A binder for this site on a cyanobacterial DUF2442 domain-containing protein faces a problem of mixed chemistry. Leucine and isoleucine side chains from a strand and a helix lie among lysines and acidic residues, so covering the nonpolar surface also means approaching charged groups that are costly to take out of water. The binder here is a nanobody, altered in rounds by swaps that a script makes on the running best. All structures and binding outcomes described here are computed, and none is measured.

Target sequence: MKPERIVSAKAIDDNTLIVKFANLAIKKYNISKLLENPMFAMLSNPGFFRNFKIEPGGYALVWNEDIDISEYELWQNGVSCTDEEIEEYIESIHHSFGGEHDRARII

Starting nanobody: QVQLQESGGGLVQPGGSLRLSCAASGSISRINAMGWYRQAPGKQRELVAAIYGSRYPEYADSVKGRFTISRDNAKNTVYLQMNSLKPEDTAVYYCTAYSNEDDTQYWGQGTQVTVSS

Residues are numbered sequentially along each chain, not by an antibody scheme. In the starting model, the nanobody's A33, A50, Y52 and Y98 gather around target L24, while its N32 and Y56 rest on the helix bearing target I86 and I90. Salt bridges join binder R30, R55, E58 and D103 to target D83, E87, K20 and K27, respectively.

Round 1 pairs P57Q in CDR2 with T96W in CDR3. The proline only grazes target H94, and the threonine is just as lightly in touch with target L24. The takeaway for this pair is that predicted binding deteriorates sharply. The variant cannot be placed reliably on the target. Tryptophan may be too bulky for the space, or the loop may need proline's rigidity, but the effects cannot be separated. The starting design remains the running best.

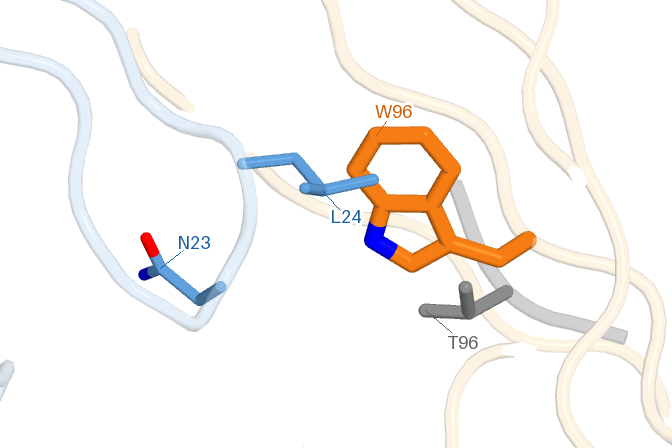
Binder swap T96W is shown with the old side chain in gray, the new one in orange, and target N23 and L24 in blue. Throughout, dashed lines are the polar contacts of just the one model drawn; some don't hold up in repeat predictions, and the text doesn't count them.

Round 2 makes Y98A, removing a CDR3 ring that lies against target L24 and A25. Next to the running best, the Y98A variant is predicted to bind worse. No trustworthy arrangement of the complex emerges. A methyl group probably cannot cover the nonpolar surface that the ring spans, and the swap is set aside.

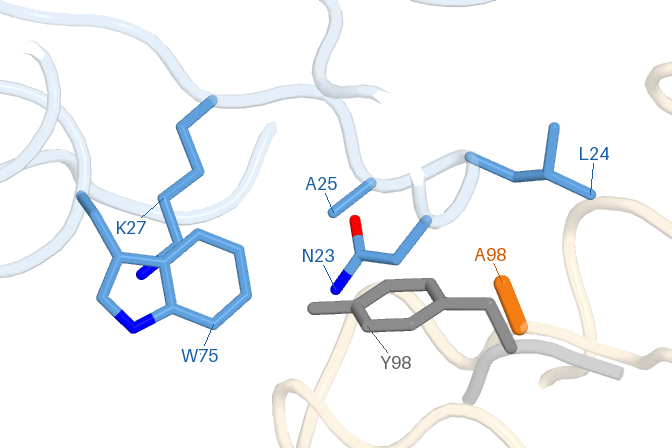
Binder swap Y98A is shown with target N23, L24, A25, K27 and W75.

Round 3 tries T104E at a CDR3 position with no lasting contact with the target. It enters as no real change from the running best in computed binding. The glutamate finds no steady partner either, which suggests that its charge stays in water. Threonine is retained.

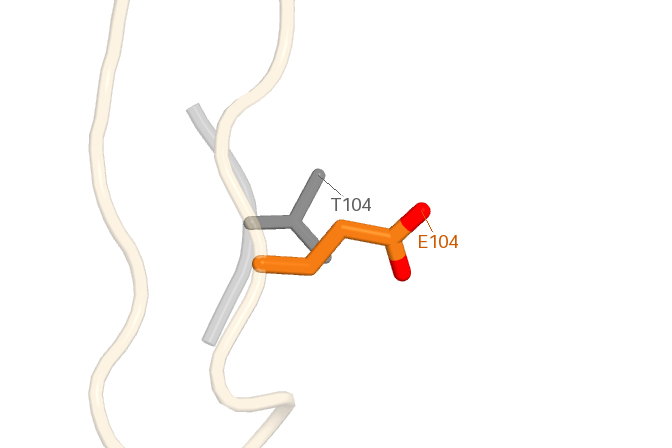
Binder swap T104E is shown with no target residue near enough to draw.

In round 4 the change is Y98E, which puts a carboxylate in place of the ring on target L24 and A25. The modelled effect is a looser hold on the target. The binding geometry becomes uncertain, but a charged group that prefers water is plausibly a poor neighbour for leucine and alanine. Tyrosine stays.

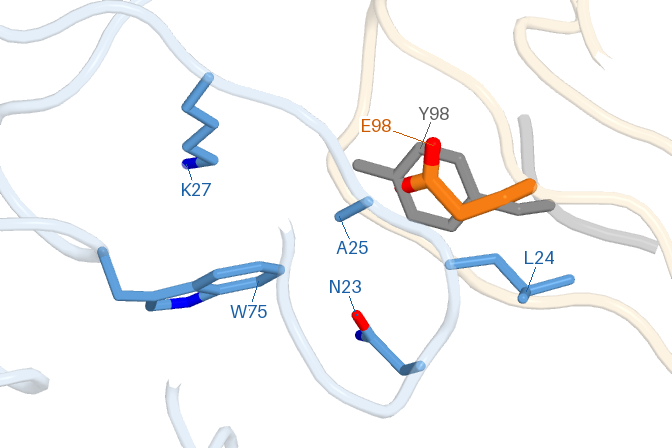
Binder swap Y98E appears beside target N23, L24, A25, K27 and W75.

Round 5 combines Y59V with Y98D. Binder Y59, in CDR2, has no regular target partner, whereas Y98 covers target L24 and A25. The takeaway is that predicted binding deteriorates greatly. Again there is no dependable model of the complex. Aspartate at 98 fits the pattern of alanine and glutamate, though the larger loss could also involve Y59V. Neither swap is kept.

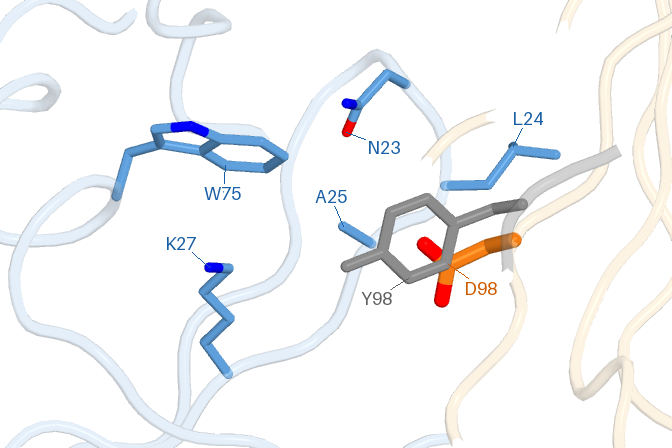
Binder swap Y98D is drawn with target N23, L24, A25, K27 and W75.

Round 6 makes Y56I in CDR2, where the tyrosine hydrogen-bonds to target E87 and lies along E87, I90 and E91. Next to the running best, this variant is expected to bind better. Isoleucine gives up the hydrogen bond and settles against target I86, E87 and I90. A compact, branched hydrocarbon seems to match the helix's isoleucines well enough to outweigh the lost bond. Y56I is carried forward.

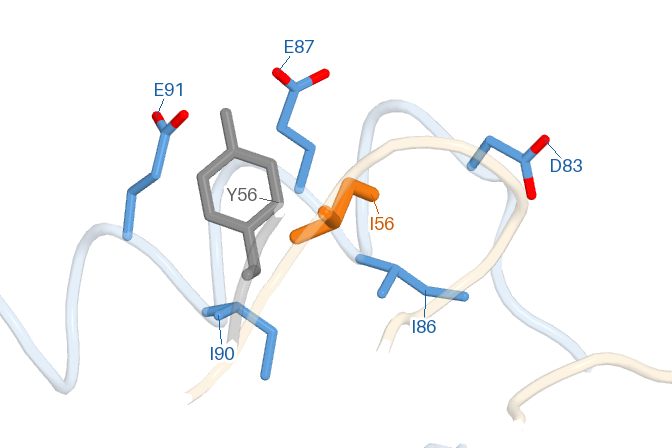
Binder swap Y56I is shown with target D83, I86, E87, I90 and E91.

Round 7 reverses a CDR3 charge with D103R. In the running best, the aspartate forms a salt bridge with target K27 and touches target W75. The swap registers as essentially no change in predicted binding. Arginine sits near the like charge of target K27, but it also contacts target M1 and W75 and hydrogen-bonds to the W75 backbone. These contacts may compensate, or the original bridge may be worth little. Aspartate remains.

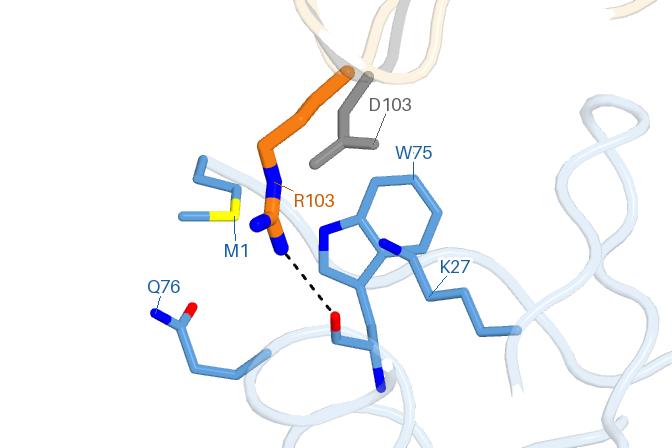
Binder swap D103R appears with target M1, K27, W75 and Q76.

In round 8 the change is D103G, removing that same side chain from target K27 and W75 altogether. The computed hold is neither tighter nor looser. Glycine merely brushes target W75, so the simplest reading of both swaps is that the salt bridge adds little, as is common where water competes for the charges. The running best is unchanged.

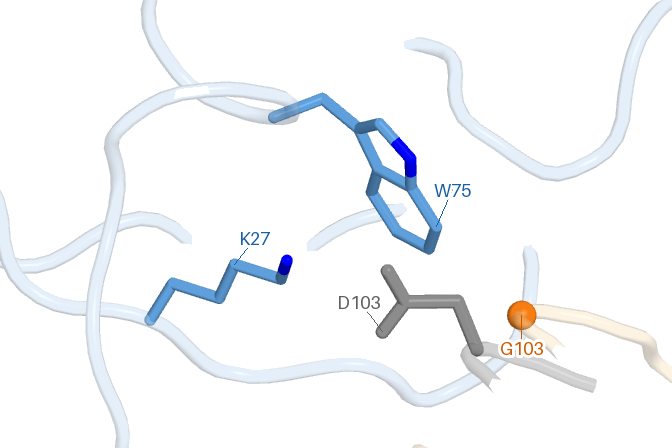
Binder swap D103G is drawn beside target K27 and W75.

Round 9 tries T96M, lengthening a side chain that scarcely reaches target L24. The takeaway for T96M is that modelled binding deteriorates. Methionine lies against target N23 and L24, binder L47 now meets L24 too, and binder Q105 gains a hydrogen bond to target N23. These added contacts do not explain the loss. A preference for a small residue would fit both this round and the earlier tryptophan, and threonine stays.

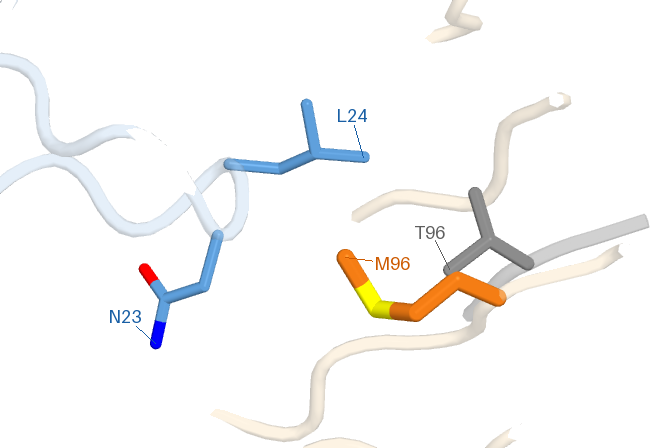
Binder swap T96M is shown with target N23 and L24.

Round 10 makes A33S, adding a hydroxyl to a CDR1 residue that rests on target L24. Next to the running best, the variant is predicted to bind about equally well. Serine keeps that contact. Elsewhere, binder S54 gains hydrogen bonds to target E87 and binder N100 meets target S80, without evident net benefit. The position appears to tolerate a small polar group, but the swap is not adopted.

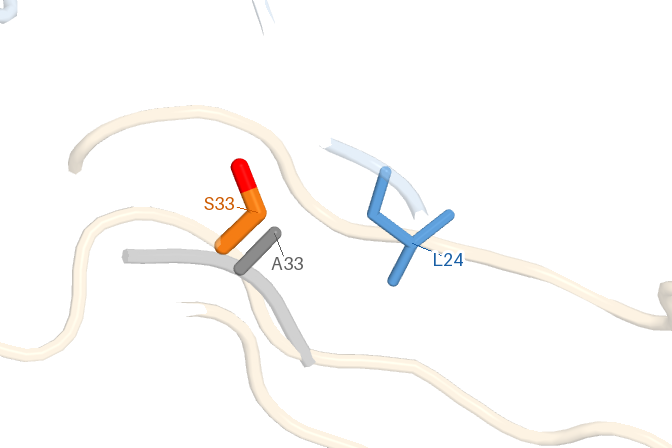
Binder swap A33S appears next to target L24.

Round 11 joins Y52E and I56L in CDR2. The tyrosine hydrogen-bonds to target K20 and contacts K20, L24, I26, I86 and I90, while the isoleucine sits on target I86, E87 and I90. The pair enters as a large regression in computed binding, with no credible placement on the target. A carboxylate amid so much hydrocarbon is a likely cause, although leucine's different shape may contribute. Both swaps are dropped.

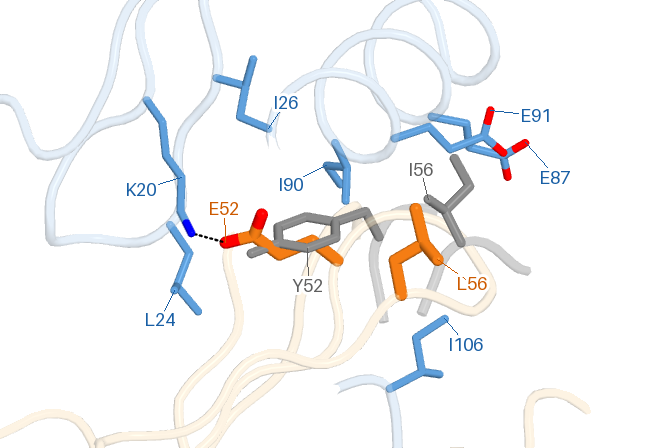
Binder swaps Y52E and I56L are shown with target K20, L24, I26, E87, I90, E91 and I106.

In round 12 the change is Y52I alone, replacing the ring that reaches from target K20, L24 and I26 across to I86 and I90. The predicted effect is a looser hold. Isoleucine still touches target K20, I26 and I86, but loses L24, I90 and the hydrogen bond, and binder E58 parts from target H94. Nonpolar character apparently is not enough without the reach of a ring. The swap is not kept.

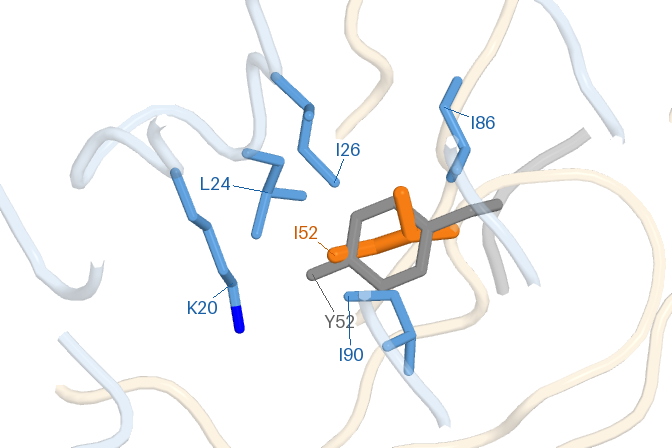
Binder swap Y52I is drawn among target K20, L24, I26, I86 and I90.

Round 13 makes Y52F, taking from the same tyrosine the hydroxyl that bonds to target K20. The takeaway for Y52F is that predicted binding improves greatly. Phenylalanine preserves the packing against target K20, L24, I26, I86 and I90. Binder N32 gains a hydrogen bond to target D83, and binder S54 bonds to target E87 through both backbone and side chain. Burying the hydroxyl probably costs more than its bond repays, and its removal may let the neighbouring loops seat better. Y52F joins Y56I in the running best.

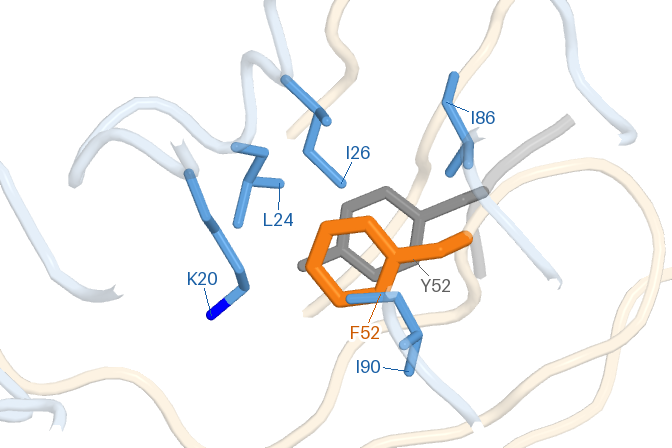
Binder swap Y52F is drawn among target K20, L24, I26, I86 and I90.

Round 14 combines I31F with Y98F. Binder I31, in CDR1, makes no persistent target contact, and Y98 now lies against target N23, L24, A25 and W75. Next to the running best, the double variant is modelled to bind better. F98 keeps the same neighbours, and F31 has no steady partner. A less polar ring may suit position 98, or F31 may influence the shape of its loop, but the contacts do not say which swap matters. Both are carried forward.

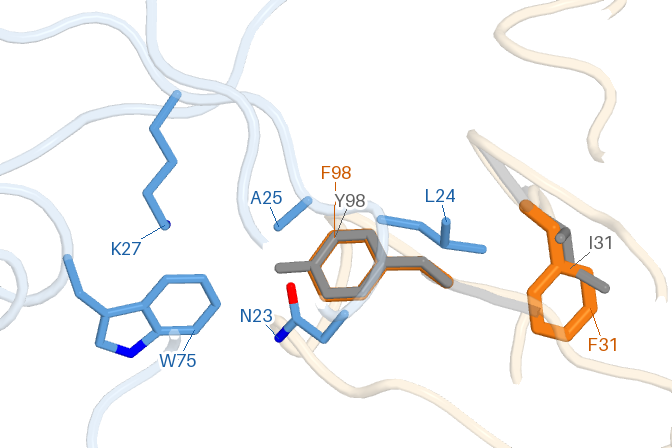
Binder swaps Y98F and I31F are shown with target N23, L24, A25, K27 and W75.

Round 15 pairs G53Y with F98N. The CDR2 glycine lightly skirts target D83, I86 and E87, and the phenylalanine covers target N23, L24, A25 and W75. The result is a large regression in predicted binding. The nanobody shifts on the target, with Y53 just reaching target E87 and N98 hydrogen-bonding to the backbone of target N23. Binder R30 gains packing with target D83 and a salt bridge to E87, while binder N32 trades its bond to D83 for contact with target I86. Binder F52 loses target L24 and I26. Added bulk at 53, the missing ring at 98, or both may unseat the nonpolar core, and neither swap is kept.

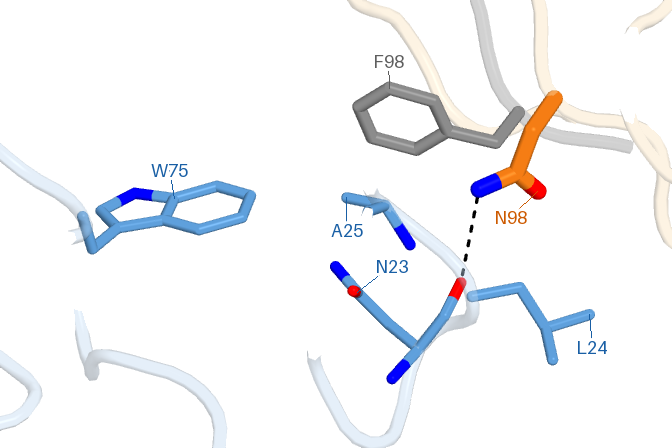
Binder swap F98N appears with target N23, L24, A25 and W75.

In round 16 the change is N32I, at the CDR1 asparagine that hydrogen-bonds to target D83. The computed hold is far looser. Isoleucine leans on target I86 but cannot make that bond, and binder R55 loses its salt bridges to target E87 and E91. The swap seems to disturb polar pairing along the acidic helix, for which a new nonpolar contact is poor compensation. Asparagine stays.

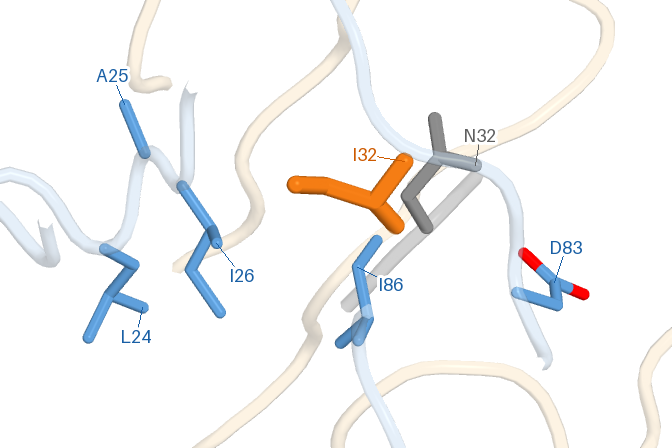
Binder swap N32I is shown with target L24, A25, I26, D83 and I86.

Round 17 tries N100G in CDR3, where the asparagine touches target S80 and hydrogen-bonds to the backbone of target C81. The takeaway is that expected binding deteriorates. Glycine bonds through its own backbone to target S80 instead. Binder N32 and E58 pick up target I86 and I90, respectively, while binder F52 loses I86. The missing side-chain anchor and a more flexible loop may together disturb the fit. The swap is discarded.

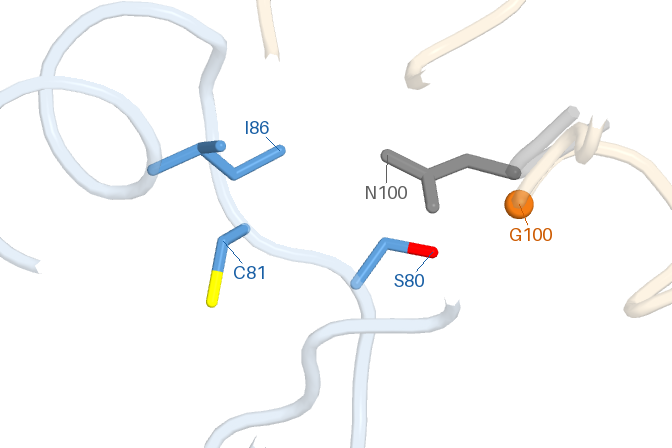
Binder swap N100G is drawn with target S80, C81 and I86.

The best design overall is the one from round 14, carrying I31F, Y52F, Y56I and Y98F. It is predicted to bind far better than the starting nanobody, and its interface is modelled with confidence.

Final nanobody: QVQLQESGGGLVQPGGSLRLSCAASGSISRFNAMGWYRQAPGKQRELVAAIFGSRIPEYADSVKGRFTISRDNAKNTVYLQMNSLKPEDTAVYYCTAFSNEDDTQYWGQGTQVTVSS

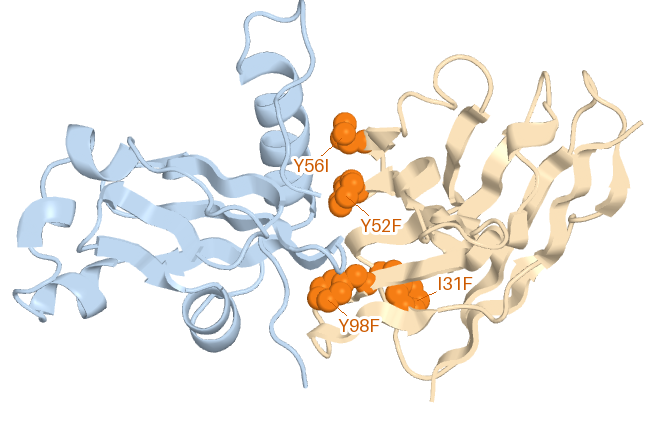
The whole final complex is shown with the target in pale blue, the binder in pale orange, and the side chains that differ from the start as orange spheres.

For this target, the predictions favor a nonpolar centre built on binder positions 52, 56 and 98. Position 52 does best with phenylalanine, which spans target L24, I26, I86 and I90 without bringing a hydroxyl. Position 56 prefers isoleucine to tyrosine against the helix. Position 98 calls for an aromatic ring over target L24 and A25, though phenylalanine's advantage over tyrosine is seen only together with I31F.

Around that centre, the predictions favor polar partners: asparagine at binder position 32 for target D83, and asparagine at 100 for target S80 and C81. The best model also has binder S54 and R55 engaging target E87, although neither is tested by a swap. Binder positions 103 and 104 tolerate the changes tried, and 33 accepts serine. The things to avoid are acidic or ringless side chains at 52 and 98, extra bulk at 96, and giving up the hydrogen-bonding side chains at 32 and 100.